Researcher: A binder for this GYD domain-containing protein from the Terrabacteria group faces mixed chemistry: a partly hydrophobic helix, a strand with exposed backbone, and charges of both signs nearby.

The target is: MLRPIPSAREGGTEMPVYVTLIKWTDQGRKAAADLPARVAQVDQRIQQAGGKVLGNYLTMGRFDQVAVIEVPDDETAAKLAIVVAGRGNATTETLRAFTMEEMKKLI

The starting minibinder is: DFTRPVDAVIEMIQRVFENAEDSGRLDADDIRESVRQTLSSEKRVARRAGNEEGEAVVDIAKDFVDEIVDDFVEQRQAAAADDDDDDDDDDDDD

Here is the predicted structure of the unmutated complex.
């Protein structure tokens, strides 16, 4: 049975991929019931900027969420991170990521 | 060491917000000025260090100071209302 991961590699546009490591602030924890709505708003901002959400996960451990997104360029990624984090619900650490196919070319 | 300049700028902005909360002064114009001053100082530091990525990120953040500050102030006002909602008779305007 074949189950590709089509979204991550489709289009061949080679949009940069970012992994965002998210820690909730006290304010964000108090508003946890609103988390689905906040995620939907961020997803909408990403789509409006020409990007895609490849994955979004609640995590245990050092971070509370991990999001994997594609956006057109580093400037767009920076804008989204600054605007989203400025709301005060979370702090973030952002990693520029490469797919395994891209990694093979970077050798 | 490999923290991206974006994360650093976000931390600087959030420190301004923490200071505003600690002082109890949530005037958007004052906070906006403090953020702009902090960003201008960081741009000078990045320039002297030859950090072209850092300069570019500061310029991006400067373009969105108004949106970021307004969102912060609005969210704090909304959060305070939610925290204090019990027995709120709501809309009875005598």
């Amino acid at each position: 049975m074949l189950r590709p991961i089509p979204s991550a590699r489709e289009g061949g546009t080679e949009m940069p991929v970012y992994v965002t490591l998210i820690k909730w602030t006290d304010q964000g924890r108090k508003a946890a019931a609103d988390l689905p709505a906040r995620v939907a708003q961020v997803d909408q901002r990403i789509q409006q900027a020409g990007g895609k959400v490849l994955g979004n996960y609640l995590t245990m451990g050092r971070f509370d969420q991990v999001a994997v997104i594609e956006v057109p360029d580093d400037e767009t990624a920076a804008k989204l991170a600054i605007v989203v984090a400025g709301r005060g619900n979370a702090t973030t650490e952002t990693l520029r990521a490469f797919t395994m196919e891209e990694m093979k070319k970077l050798i | 060491d490999f923290t991206r300049p974006v994360d650093a700028v976000i931390e600087m902005i959030q420190r301004v917000f923490e200071n505003a909360e600690d002082s109890g002064r949530l005037d958007a114009d004052d906070i906006r000025e403090s953020v702009r001053q902090t960003l201008s100082s960081e741009k000078r530091v990045a320039r002297r260090a030859g950090n072209e990525e850092g300069e570019a990120v500061v310029d991006i953040a400067k373009d969105f100071v108004d949106e970021i500050v307004d969102d912060f102030v609005e969210q704090r006002q909304a959060a305070a209302a939610d925290d204090d909602d019990d027995d709120d008779d709501d809309d009875d305007d005598d």

Modeller: At the start, binder helices 1 and 3 lie against the target helix bearing I82. All structures and outcomes here are predictions, with no measured affinities behind them.

Researcher: What comes of I to V at position 10, A to Q at position 61 and Q to E at position 75?

Modeller: The trial underperforms in silico. Binder I10 and A61 originally touch target I82, while binder Q75 only grazes the target. The variant has no reliable placement, so the cause stays unresolved.

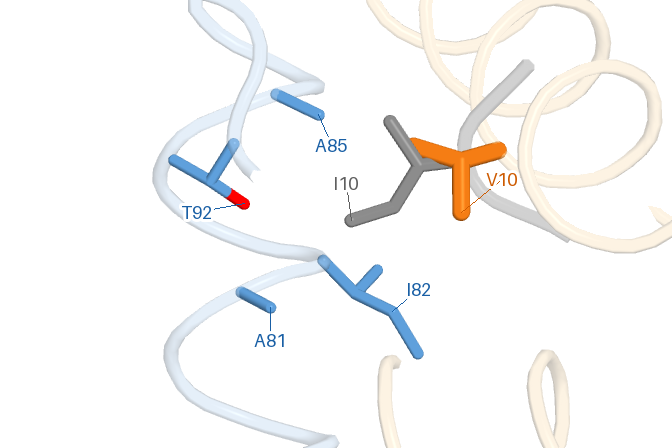
I to V at position 10, with the old side chain gray, the new orange, and target A81, I82, A85 and T92 blue. These views use one predicted model apiece and draw its polar contacts as dashes; some don't hold up in repeat predictions, and the text doesn't count them.

Researcher: And F to Y at position 64, I to T at position 68 and Q to N at position 75?

Modeller: The modelled interaction is about unchanged. On helix 3, Y64 still meets target K79 and V83, T68 keeps target G86 but loses I82, and N75 hydrogen-bonds to target R87's backbone. The starting design remains the incumbent, the best so far.

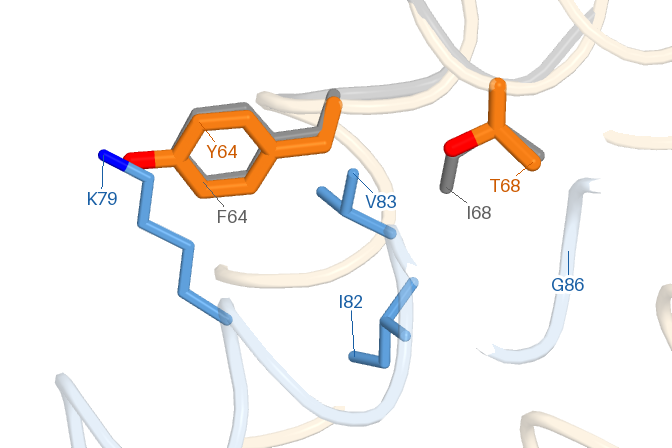
I to T at position 68 and F to Y at position 64, with target K79, I82, V83 and G86.

Researcher: What about V to F at position 6?

Modeller: It underperforms in silico. V6, on helix 1, rests against target A78. A phenyl ring may be too large there, though the variant cannot be placed reliably enough to tell.

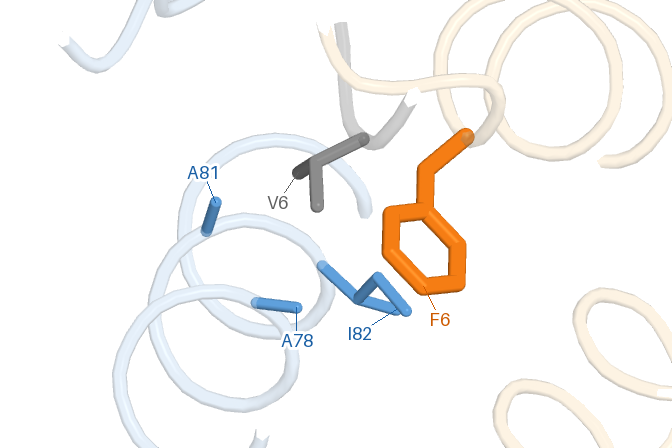
V to F at position 6, with target A78, A81 and I82.

Researcher: How about E to A at position 21, K to L at position 62 and A to N at position 79?

Modeller: This trial outperforms in silico and becomes the incumbent. Binder A79 has no lasting contact, whereas N79's amide hydrogen-bonds to target Q27's backbone and the residue lies against target K30. Binder A21 and L62 make no stable contact, so N79 is a plausible contributor, but it is not isolated and packing also shifts elsewhere.

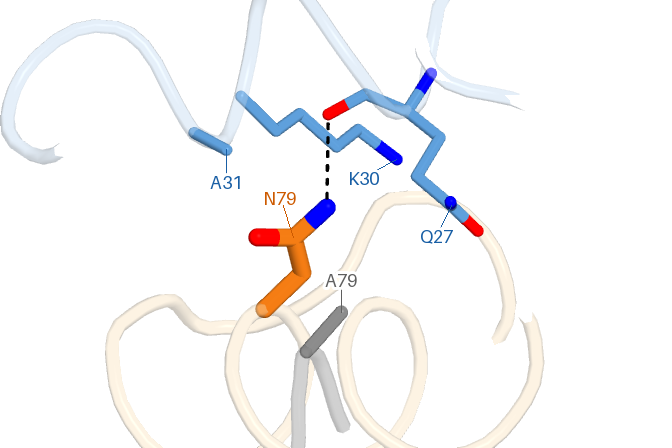
A to N at position 79, with target Q27, K30 and A31.

Researcher: What does I to D at position 68 do?

Modeller: The modelled interaction gets much stronger, and D68 is kept. On helix 3, isoleucine touches target I82 and G86. Aspartate keeps G86 and forms a salt bridge with target R87, suggesting that pairing with this arginine is worth more than the hydrophobic contact. Binder D7 also gains a hydrogen bond to target T92.

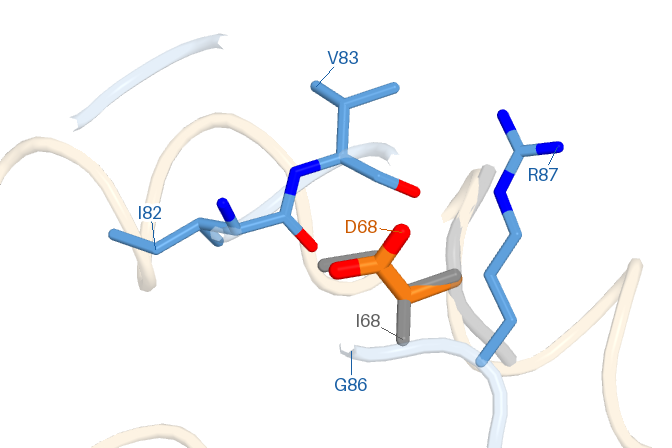
I to D at position 68, with target I82, V83, G86 and R87.

Researcher: And T to R at position 3, F to L at position 64 and R to E at position 76?

Modeller: Together they underperform badly in silico, leaving no dependable complex. In the incumbent, T3 meets target Y18, T94 and R96, F64 covers target K79, I82 and V83, and R76 touches target Q27. Repulsion from R96 or loss of the aromatic ring could contribute.

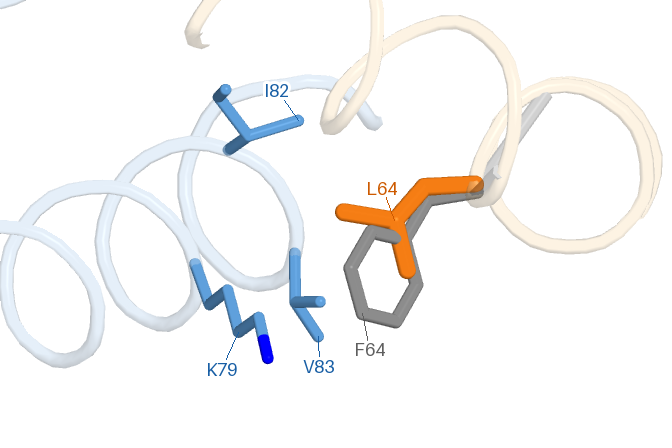
F to L at position 64, overlaid on the earlier design's pose, with target K79, I82 and V83.

Researcher: What follows from T to L at position 3, D to A at position 71 and D to R at position 82?

Modeller: The variant outperforms in silico, so all three carry forward. L3 keeps threonine's contacts and adds target L95, plausibly a better hydrophobic fit against the strand. A71 gives up a salt bridge but still touches target R87, and binder R82 newly hydrogen-bonds to target K30's backbone. Their shares of the gain are unknown.

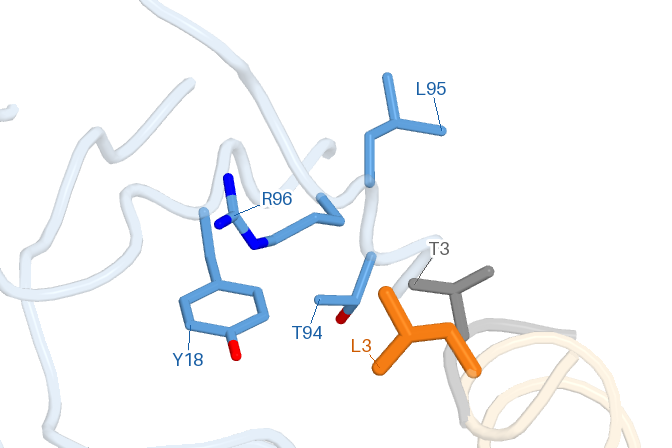
T to L at position 3, with target Y18, T94, L95 and R96.

Researcher: How does A to K at position 56 fare?

Modeller: It ties in silico and is not kept. Lysine forms a salt bridge with target E75 where alanine has no lasting contact. The cost of shedding water and fixing a flexible side chain may cancel the benefit.

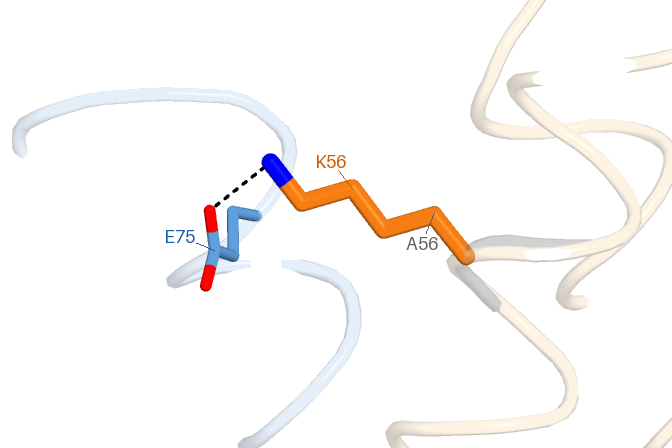
A to K at position 56, with target E75.

Researcher: And F to Y at position 17?

Modeller: The modelled interaction gets stronger, giving a new incumbent. This helix 1 ring still lies on the target loop at G86, R87 and G88, and the added hydroxyl hydrogen-bonds to G86's backbone. That bond probably explains the gain, which comes despite binder E67 losing its salt bridge with target R45.

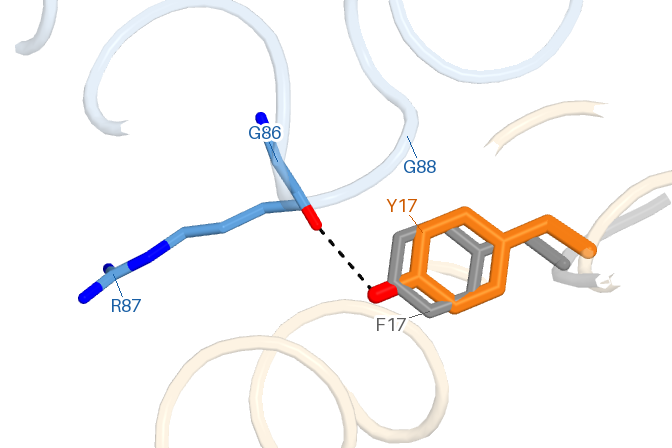
F to Y at position 17, with target G86, R87 and G88.

Researcher: What about V to W at position 6, Q to T at position 14 and D to Y at position 68?

Modeller: That combination underperforms heavily in silico. W6 spreads over target A77, A78, A81 and T94 but leaves I82, while T14 still touches target T91. Binder positions 67 and 68 both lose their salt bridges with target R87, a likely cost given the earlier aspartate result, though tryptophan's bulk may also matter.

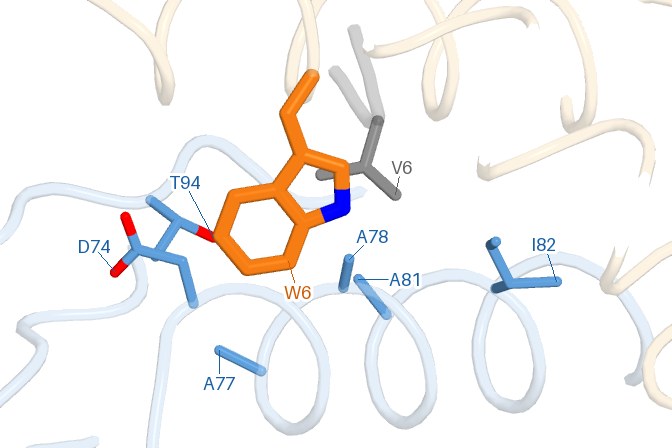
V to W at position 6, with target A77, A78, A81, I82 and T94.

Researcher: What happens with R to N at position 82?

Modeller: The modelled interaction holds level, and the incumbent stays. By now binder R82 only brushes target K30, A31 and D34, so little seems lost when asparagine makes no stable contact.

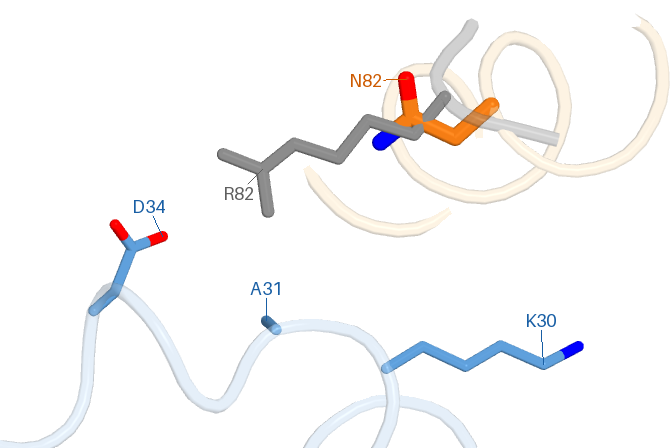
R to N at position 82, with target K30, A31 and D34.

Researcher: And E to Q at position 67?

Modeller: In silico it performs about the same, so E67 stays. Its salt bridge with target R87 dwindles to a glancing contact. Binder D68 may already supply the charge that this arginine needs.

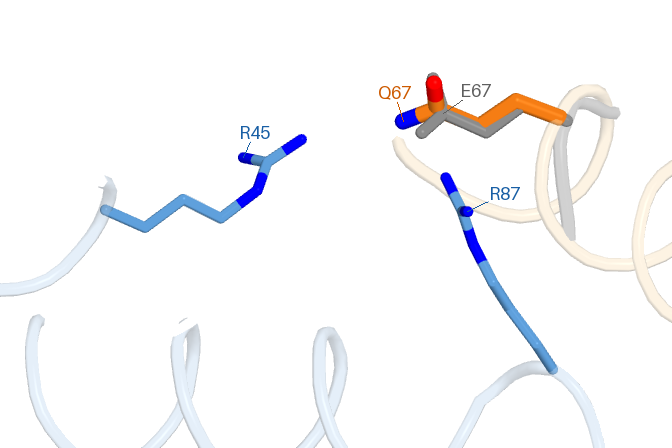
E to Q at position 67, with target R45 and R87.

Researcher: How about I to N at position 13, I to R at position 60 and F to M at position 64?

Modeller: The modelled interaction gets far weaker, with no trustworthy bound arrangement. In the incumbent, I13 hardly reaches target G86, but I60 and F64 together cover target K79, I82 and V83. Disturbing that cover and putting a positive charge near K79 are both possible causes.

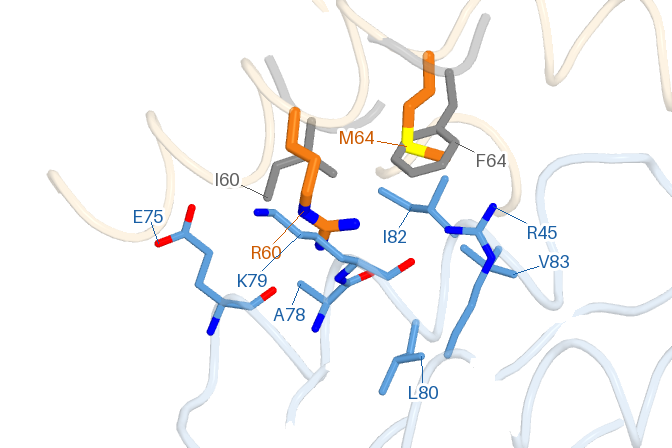
F to M at position 64 and I to R at position 60, overlaid on the earlier design's pose, with target E75, K79, I82 and V83.

Researcher: What does I to Y at position 60 give?

Modeller: A draw in silico, so I60 stays. Tyrosine keeps target K79, leaves I82 and hydrogen-bonds to target E75, while binder F64 loses target V83. The polar gain may just offset the lost packing.

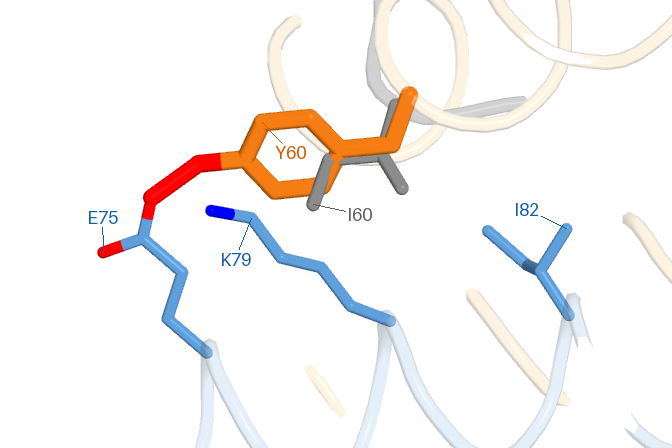
I to Y at position 60, with target E75, K79 and I82.

Researcher: And D to N at position 7?

Modeller: This replacement underperforms in silico. Both helix 1 side chains touch target E93 and hydrogen-bond to target T94's backbone. Elsewhere binder I10 loses target T91 and binder E67 regains target R45, so the contacts offer no clear explanation.

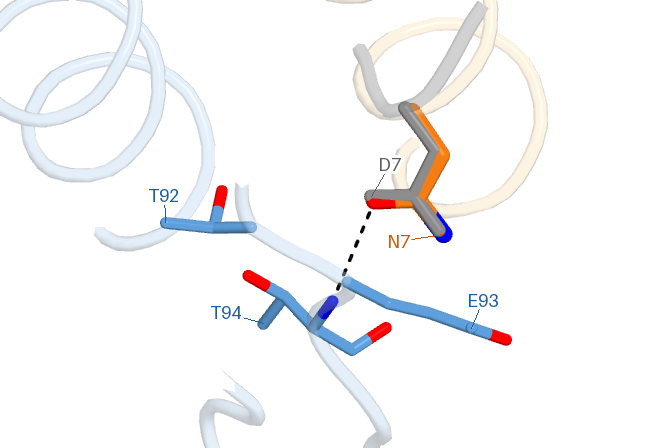
D to N at position 7, with target T92, E93 and T94.

Researcher: What comes of F to N at position 2?

Modeller: The modelled interaction gets much weaker. At the start of helix 1, F2 lies across target D74 and E75, whereas asparagine only skims D74. The ring's broad surface seems valuable even against acidic residues, and a new salt bridge from binder R82 to target D34 does not compensate.

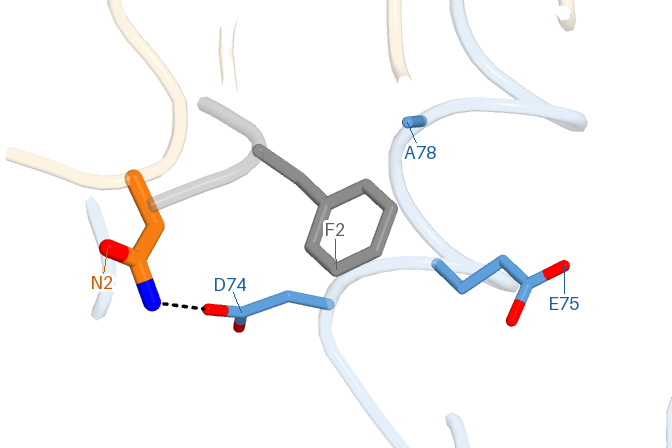
F to N at position 2, with target D74, E75 and A78.

Researcher: And Q to L at position 75, N to Q at position 79 and D to W at position 83?

Modeller: The trial underperforms the incumbent in silico. L75 keeps glutamine's contacts with target Q27 and A31. Q79 retains the backbone hydrogen bond to target Q27 but leaves target K30, and W83 trades a salt bridge with that lysine for packing. Poorer pairing with K30 may be responsible.

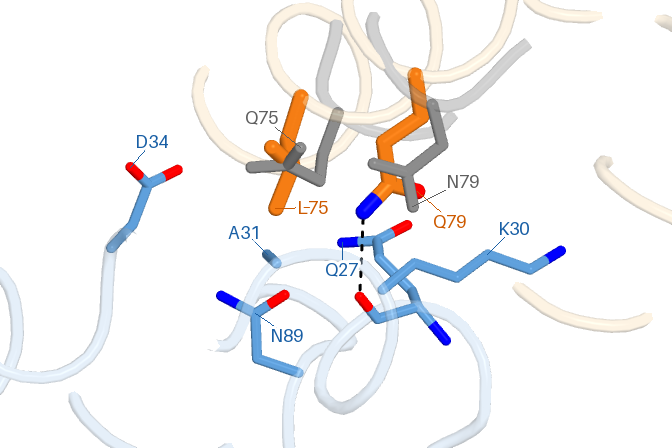
Q to L at position 75 and N to Q at position 79, with target Q27, K30, A31, D34 and N89.

Researcher: Which design is best overall?

Modeller: The incumbent carrying L3, Y17, A21, L62, D68, A71, N79 and R82, which far outperforms the start in silico and has a confidently predicted interface.

Its sequence is: DFLRPVDAVIEMIQRVYENAADSGRLDADDIRESVRQTLSSEKRVARRAGNEEGEAVVDIALDFVDEDVDAFVEQRQANAARDDDDDDDDDDDD

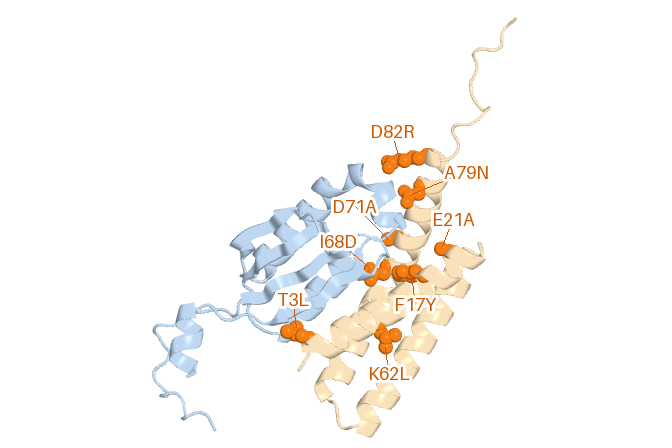
The whole final complex, with the target pale blue, the binder pale orange and side chains that differ from the start as orange spheres.

Researcher: So what does this target want from a binder?

Modeller: The predictions favor aspartate at position 68 to pair with target R87, tyrosine at 17 to hydrogen-bond to target G86, phenylalanine at 2 over target D74 and E75, and aspartate at 7 beside the target strand. Single replacements support each choice.

They also favor hydrophobic cover of the target helix by binder V6, I10, I60 and F64, with tyrosine apparently tolerated at 60 and 64. Leucine at 3 against the strand, and N79 and D83 near target K30, look useful, though that evidence comes from combined replacements.

The predictions argue against bulky aromatics at 6 and asparagine at 2 or 7. Salt bridges depend on placement: adding one at 56 or removing one at 67 changes little, whereas the acid at 68 brings a large predicted gain.